Scientist: The target is a bacterial flavin reductase like domain-containing protein.

Target sequence: MAVKKEISEALHRITHGVYVISTKHNNKINAMTAAWVARASFVPPLVTVAVGKTRYSHDLIKAGGVFAVNILGAEEIKTGKHFGLTTGRNVDKFRDVIYDTKITGSPILKDVIAWLDCKVISHHDTGDHTLFIGEVLDGGMLKDEEPIVYKKEVFFK

Starting minibinder: QDPYFRYIESAIRSIFSRKGASEKDIEAFLKAFEESDDEDPLDAFADLAKKYAKKLGLSDDELFFILLALI

The two are predicted to dock like this:
Amino acid sequence: MAVKKEISEALHRITHGVYVISTKHNNKINAMTAAWVARASFVPPLVTVAVGKTRYSHDLIKAGGVFAVNILGAEEIKTGKHFGLTTGRNVDKFRDVIYDTKITGSPILKDVIAWLDCKVISHHDTGDHTLFIGEVLDGGMLKDEEPIVYKKEVFFK
Amino acid sequence: QDPYFRYIESAIRSIFSRKGASEKDIEAFLKAFEESDDEDPLDAFADLAKKYAKKLGLSDDELFFILLALI
């Protein structure tokens, strides 16, 4: 499906941060680098994450009903590369990674600036993604650094 | 094929073309992408991009920035 050029350009003006979304279902954990995270409520504190239906984490989040948002700054790009470019089906992504857990059991990474530990309270099918709405049960700051603000790069000759 | 896979495939073609990859190299990558056993196009991209990085002239940072454009 082709999107009209002007619509595509406008969509790419939506800015985001860069995050690693982690989750747990039974004895399985996984994490993936993501960008589609937003706040949805002040009281109760709610966040959203849109997760592609083809992602391994999608089925884990849907079944386990939990996730953590690990927030990246510019000095944590290596963390983003690791969880974004390493596939979970072929490698244990956590083998050499230090992490903690709080309420949900979702991994809280050490090499991030802040974290939010969330329980899924609802989800909505948006087509190629599921939008998960999570209540923030706990959270914290780890580093006094600015978050990454992602803008689409233009690739051309 | 699944519309989402087609969307990712089209995005990859556009990005690699803008990066100056030859049409031959783009087609080779996309053929491997279409033939991947991976049910997740982002995992298929990540696995193949590492294998093709040297041939395509892409650094690890550039691979990550391309990934960010796909997610």
């Amino acid at each position: 499906m082709a999107v009209k050029k002007e619509i595509s350009e406008a969509l790419h003006r939506i800015t985001h941060g860069v995050y690693v979304i982690s989750t747990k279902h039974n004895n399985k954990i996984n994490a993936m680098t993501a960008a589609w995270v937003a706040r949805a409520s002040f009281v109760p504190p709610l966040v959203t994450v849109a997760v592609g239906k083809t992602r391994y984490s999608h089925d884990l989040i849907k079944a386990g009903g939990v996730f953590a948002v690990n927030i990246l700054g510019a000095e944590e790009i290596k963390t983003g590369k690791h969880f974004g470019l390493t596939t979970g089906r072929n490698v244990d992504k956590f083998r050499d990674v230090i992490y903690d857990t709080k309420i949900t059991g979702s991994p809280i990474l050490k090499d991030v600036i802040a974290w939010l530990d969330c329980k899924v309270i609802s989800h909505h099918d948006t087509g190629d993604h599921t939008l998960f709405i999570g209540e923030v049960l706990d959270g914290g700051m780890l580093k006094d650094e600015e978050p990454i603000v992602y803008k689409k790069e233009v690739f051309f000759k | 094929q699944d519309p989402y896979f087609r969307y990712i495939e089209s995005a990859i073609r556009s990005i690699f073309s803008r990066k100056g990859a030859s049409e031959k190299d783009i087609e080779a990558f996309l053929k491997a992408f279409e033939e991947s056993d991976d049910e997740d196009p982002l995992d298929a991209f990540a696995d193949l991009a590492k294998k093709y990085a040297k041939k395509l002239g892409l650094s690890d940072d550039e691979l990550f920035f391309i990934l960010l454009a796909l997610i």

The complexes are computer models, so every binding outcome is a prediction rather than a measurement.

The first mutation is Y4R. In binder helix 1, Y4 rests against target D128 and H129. What happens?

Colleague: The mutant is predicted to bind much worse. Arginine only grazes those residues and target G52 and T54. Despite the acidic D128 nearby, a flexible, charged chain seems a poor substitute for a flat ring.

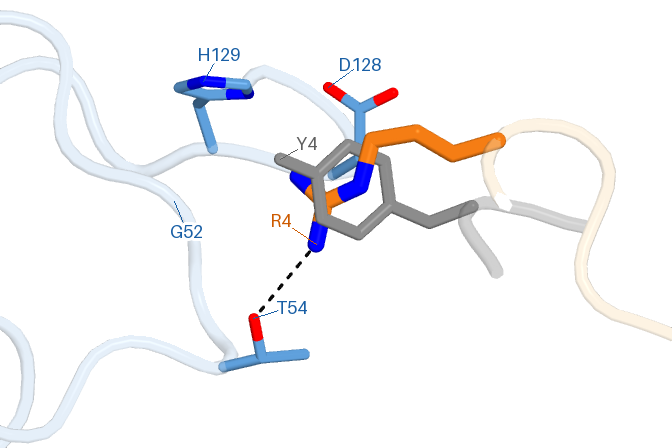
Y4R near target T54, D128 and H129, with the old side chain gray, the new one orange and target residues blue. Here and below, any dashes link polar atoms that lie close in one sampled model; a bond that most other predictions lack is treated as absent in the text.

Scientist: And D43T? This helix 3 aspartate forms a salt bridge with target R55 and touches T87.

Colleague: Predicted binding is worse. Threonine keeps the T87 contact but has no charge to pair with R55, which probably explains the loss.

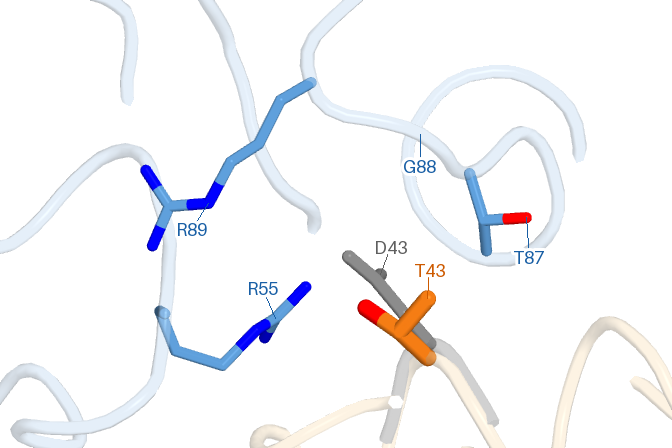
D43T with target R55 and T87.

Scientist: What about F64L? In helix 4, F64 lies against target T33, I77, G80 and K81.

Colleague: That is predicted to bind far worse. Leucine reaches the same residues, while binder contacts shift elsewhere: L63 gains target L85, A46 and L67 lose it, and I71 leaves target T33. These shifts offer no clear explanation.

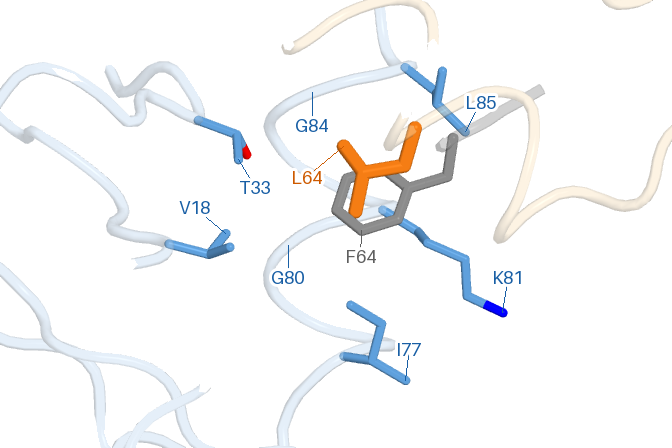
F64L among target T33, I77, G80 and K81.

Scientist: Next is I71F, at the binder's tail, where isoleucine meets target T33, A34 and A35.

Colleague: The prediction is much worse binding. Phenylalanine leaves that strand and merely brushes target H129, and binder D43 loses its salt bridge. The ring may be too bulky for the site.

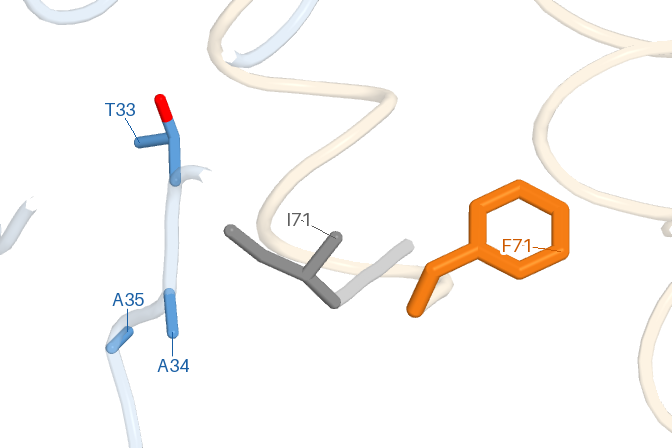
I71F beside target T33, A34 and A35.

Scientist: How does Y4L do, replacing the tyrosine against target D128 and H129?

Colleague: It is predicted to bind worse. Leucine hardly reaches D128, and binder R18 loses target F156. Together with the arginine result, this suggests the patch prefers a broad aromatic surface.

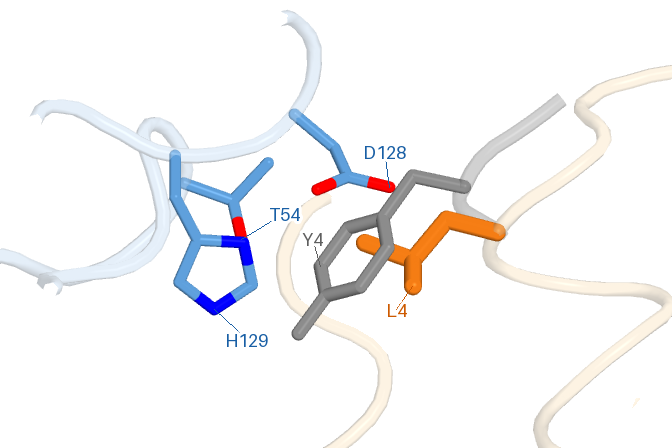
Y4L near target D128 and H129.

Scientist: Take D60F+L68S, both in helix 4. D60 pairs with target K81, and L68 sits against target V18 and Y150.

Colleague: Predicted binding is far worse, and the model finds no reliable placement for the binder. Losing the charge pair, the hydrophobic contact or both could be responsible.

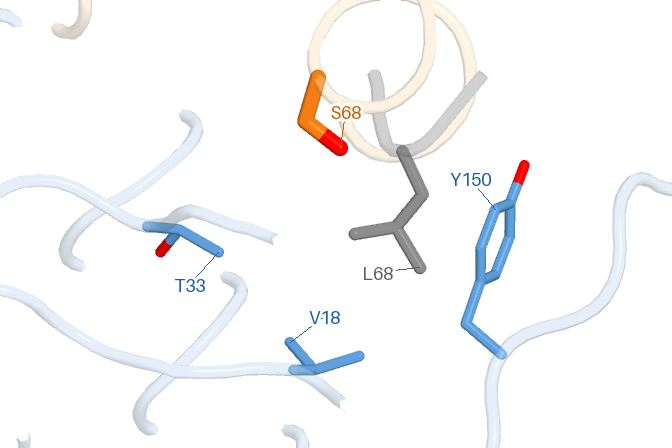
L68S, laid onto the earlier design's pose, with target V18, T33 and Y150.

Scientist: What of D40H? This loop aspartate hydrogen-bonds to target T54 and forms a salt bridge with R55.

Colleague: It too is predicted to bind much worse, with no trustworthy docking arrangement. Histidine is larger and lacks the negative charge, so it probably cannot replace an anchor that serves both partners.

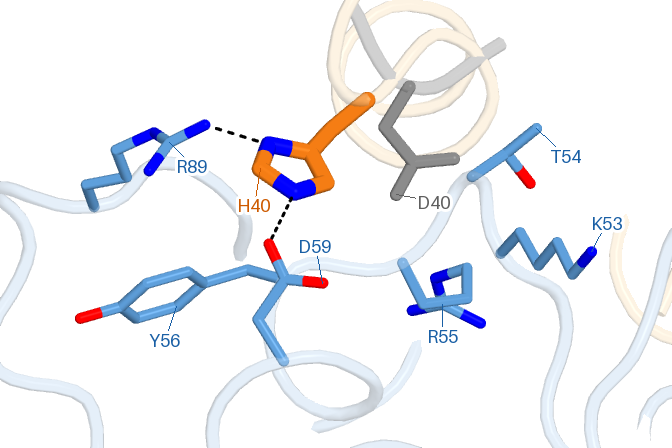
D40H near target T54 and R55.

Scientist: And R18K+D47K? Binder R18, in helix 1, touches target F156, while D47, in helix 3, touches target T87.

Colleague: The pair is predicted to bind worse. K18 has no lasting target contact, though K47 still meets T87. Lysine may lie less well on the F156 ring than arginine's flat tip, but the charge reversal at 47 could also matter.

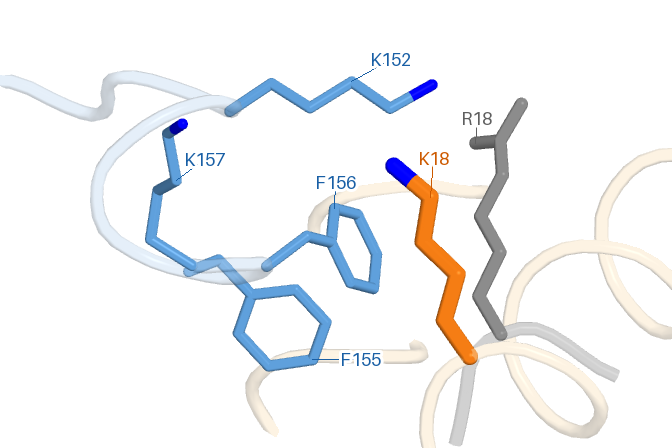
R18K near target F155, F156 and K157.

Scientist: Now A21V+I71Q. Loop residue A21 has no persistent target contact, and I71 rests on target T33, A34 and A35.

Colleague: This mutant is predicted to bind better and becomes the current lead. V21 stays off the target, while Q71 hydrogen-bonds to the target's T33 backbone and R55. Binder F65 also gains a backbone hydrogen bond to target Y150. A slender amide plausibly suits the polar groups around 71, though neither mutation is tested alone.

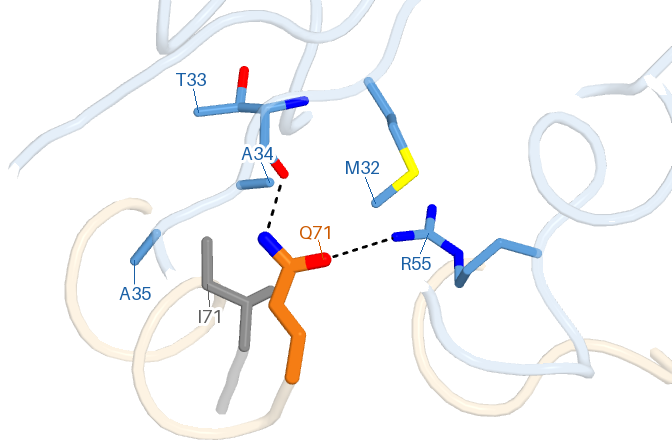
I71Q with target T33, A34, A35 and R55.

Scientist: On that lead, what does F64H do? F64 now touches target V18 as well as T33, I77, G80 and K81.

Colleague: Binding is predicted to be worse. Histidine keeps all those partners except V18. Its polar ring probably suits this largely nonpolar pocket less well.

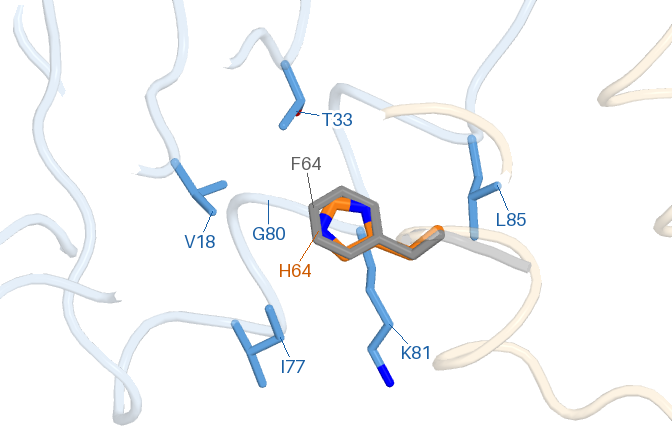
F64H among target V18, T33, I77 and K81.

Scientist: And F64L in this background, replacing the same ring between target V18, T33, I77, G80 and K81?

Colleague: Here it is predicted to bind better, so the current lead becomes A21V+F64L+I71Q. Leucine gives up V18 but holds the rest, and binder L63 gains target L85. Leucine had these same partners in the starting design, so they don't explain the reversal. Its value apparently depends on the accompanying mutations.

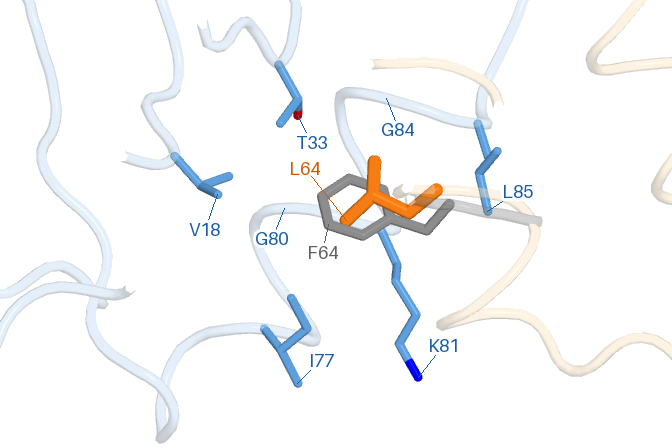
F64L with target T33, I77, G80, K81 and L85.

Scientist: Consider K50R+L64Q. K50, in helix 3, touches target L85 and hydrogen-bonds to its backbone. L64 contacts target T33, I77, G80 and K81.

Colleague: Much worse binding is predicted. R50 keeps only the hydrogen bond. Q64 bonds to the G80 backbone but loses T33 and I77. The new bond probably cannot repay the lost packing, although either mutation may contribute.

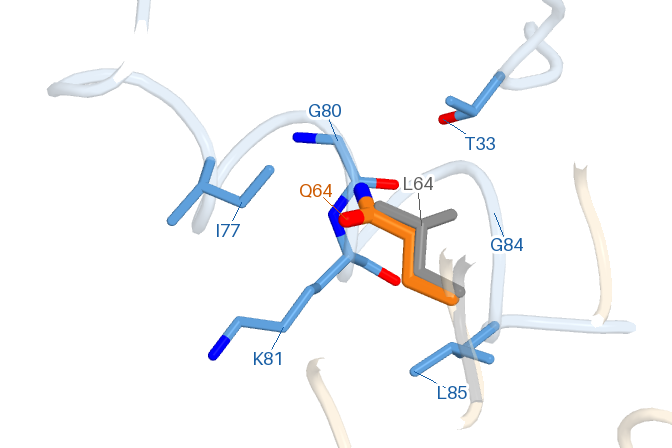
L64Q near target T33, I77, G80 and K81.

Scientist: What about D43T on the current lead, where D43 still pairs with target R55 and touches T87?

Colleague: Again it is predicted to bind worse, with only the T87 contact left. The same result in both backgrounds supports a need for negative charge here.

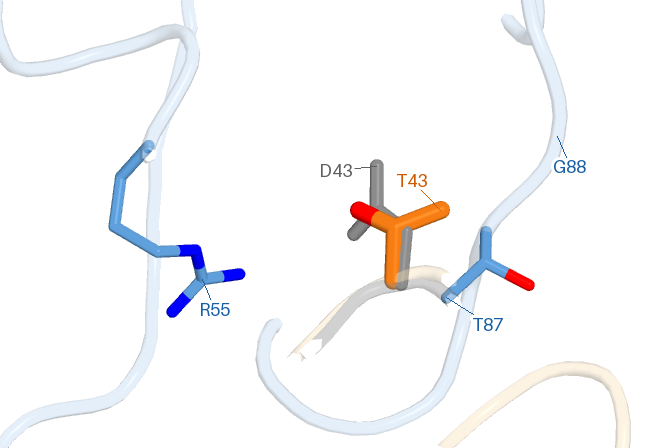
D43T beside target R55, T87 and G88.

Scientist: How about L64Y, in the pocket formed by target T33, I77, G80 and K81?

Colleague: Tyrosine is predicted to bind far worse. It meets the same residues, but binder L63, F65 and L68 lose packing against target L85, Y150 and T33, respectively. The larger, hydroxyl-tipped ring may unsettle the helix's fit.

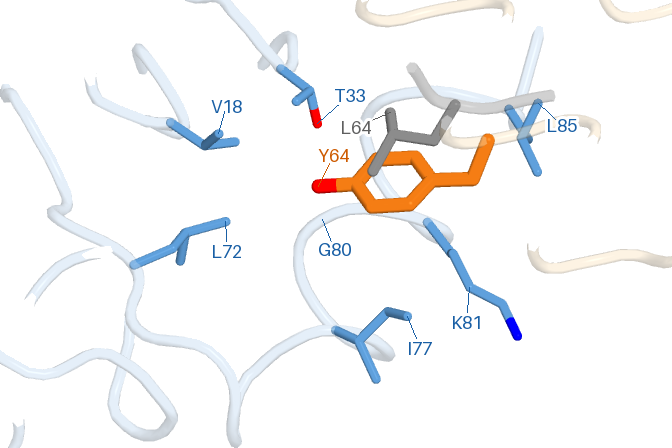
L64Y among target T33, I77, G80 and K81.

Scientist: And E39Q? This loop glutamate only skims target T54.

Colleague: Predicted binding is essentially unchanged, so the lead stays. Glutamine skims T54 too, suggesting that this charge matters little, unlike its neighbour D40.

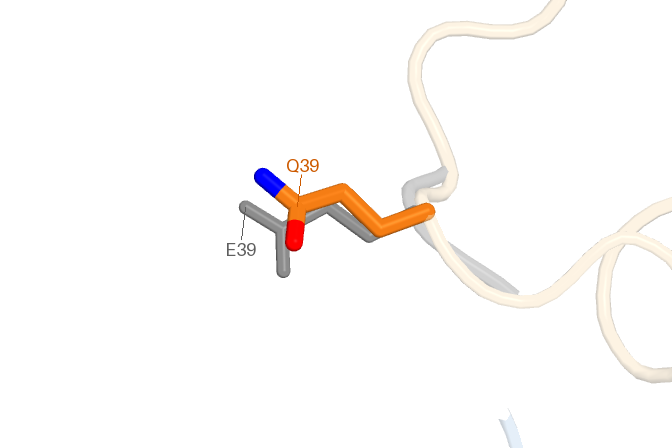
E39Q, with no target residue close enough to be drawn.

Scientist: Then L67V, in helix 4, where leucine lies against target G84?

Colleague: It is predicted to bind about as well, and is not kept. The shorter valine scarcely reaches target G84 and L85. That packing may be dispensable, or offset by new contacts such as binder R18 with target K157.

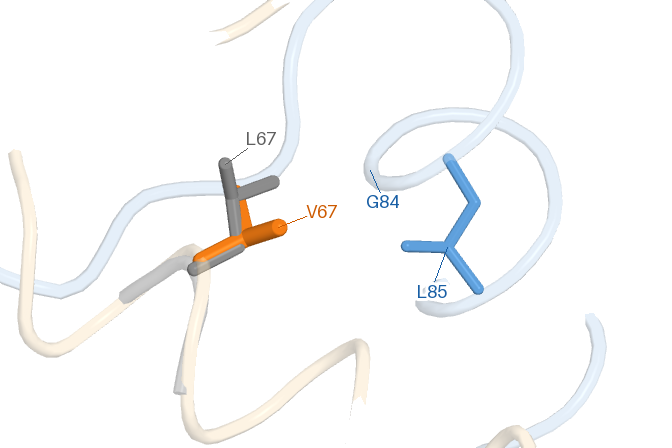
L67V near target G84 and L85.

Scientist: What of L42I+L64M? L42, in helix 3, leans on target R55, and L64 on target T33, I77, G80 and K81.

Colleague: The prediction shows no real change, and the lead stands. Both replacements keep their partners, so these sites seem to tolerate similarly sized nonpolar chains, at least together.

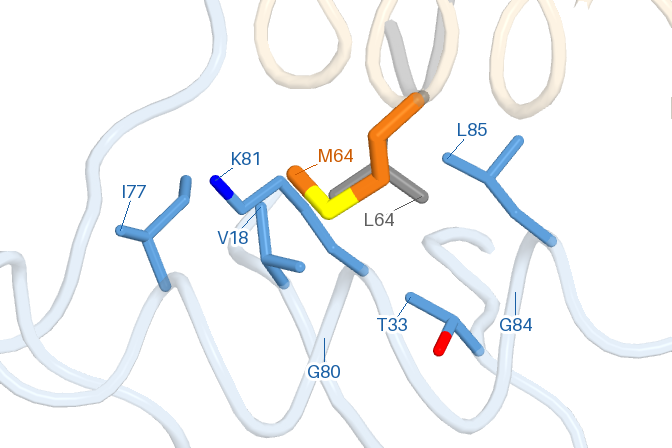
L64M among target T33, I77, G80 and K81.

Scientist: And F65L+L68I, in helix 4? F65 touches target I77, Y150 and F155, with a backbone hydrogen bond to Y150. L68 touches target V18, T33, A34 and Y150.

Colleague: This mutant is predicted to bind worse. The hydrogen bond survives, but L65 loses I77 and I68 loses A34. Shorter reach or altered branching probably loosens the fit, though their effects cannot be separated.

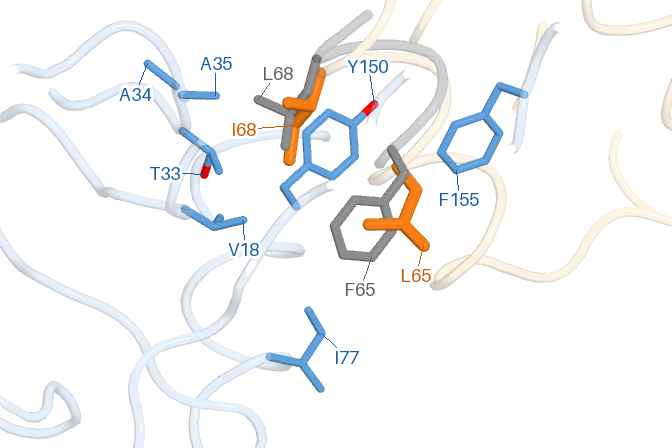
F65L+L68I with target V18, A34, I77, Y150 and F155.

Scientist: What does A46V do? This helix 3 alanine touches target L85.

Colleague: It is predicted to bind better and becomes the current lead. Valine reaches both L85 and T87, and binder D43 gains a hydrogen bond to the target's G88 backbone. The extra methyl groups probably fill spare room against this loop.

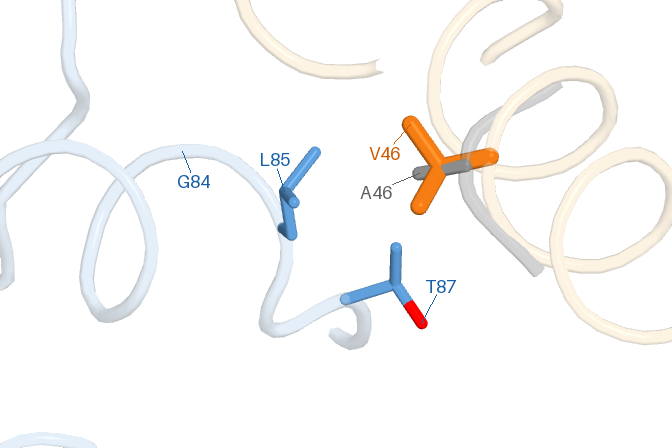
A46V with target G84, L85 and T87.

Scientist: Which design comes out best overall?

Colleague: A21V+A46V+F64L+I71Q, which is predicted to bind far better than the starting design, with a confidently modelled interface.

Final sequence: QDPYFRYIESAIRSIFSRKGVSEKDIEAFLKAFEESDDEDPLDAFVDLAKKYAKKLGLSDDELLFILLALQ

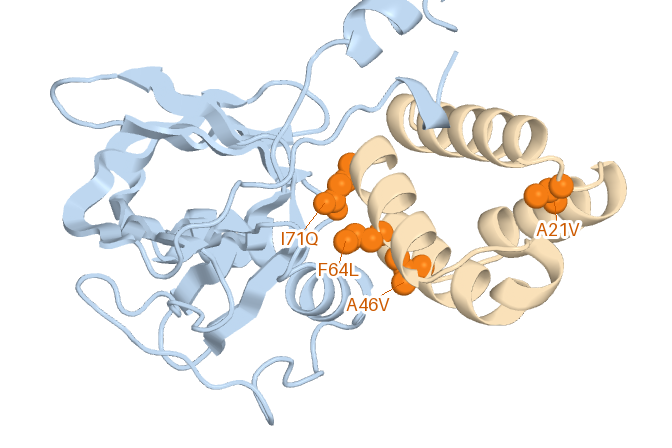
The final complex, with the target pale blue, the binder pale orange and side chains that differ from the start as orange spheres.

Scientist: So what does this target want from a binder?

Colleague: The predictions favor acidic anchors beside a closely fitted hydrophobic helix. Binder D40 and D43 pair with target R55, and V46 covers target L85 and T87. In helix 4, F65 and L68 fit around target Y150, while position 64 takes a medium nonpolar chain against target T33 and I77, with leucine favored only once V21 and Q71 are present. Q71 supplies hydrogen bonds to target T33 and R55, and tyrosine is preferred at 4, beside target D128. Positions 39 and 67 look more forgiving.

The predictions argue against removing the charge at 40 or 43, replacing Y4 with arginine or leucine, and putting polar residues or tyrosine at 64 or a bulky ring at 71.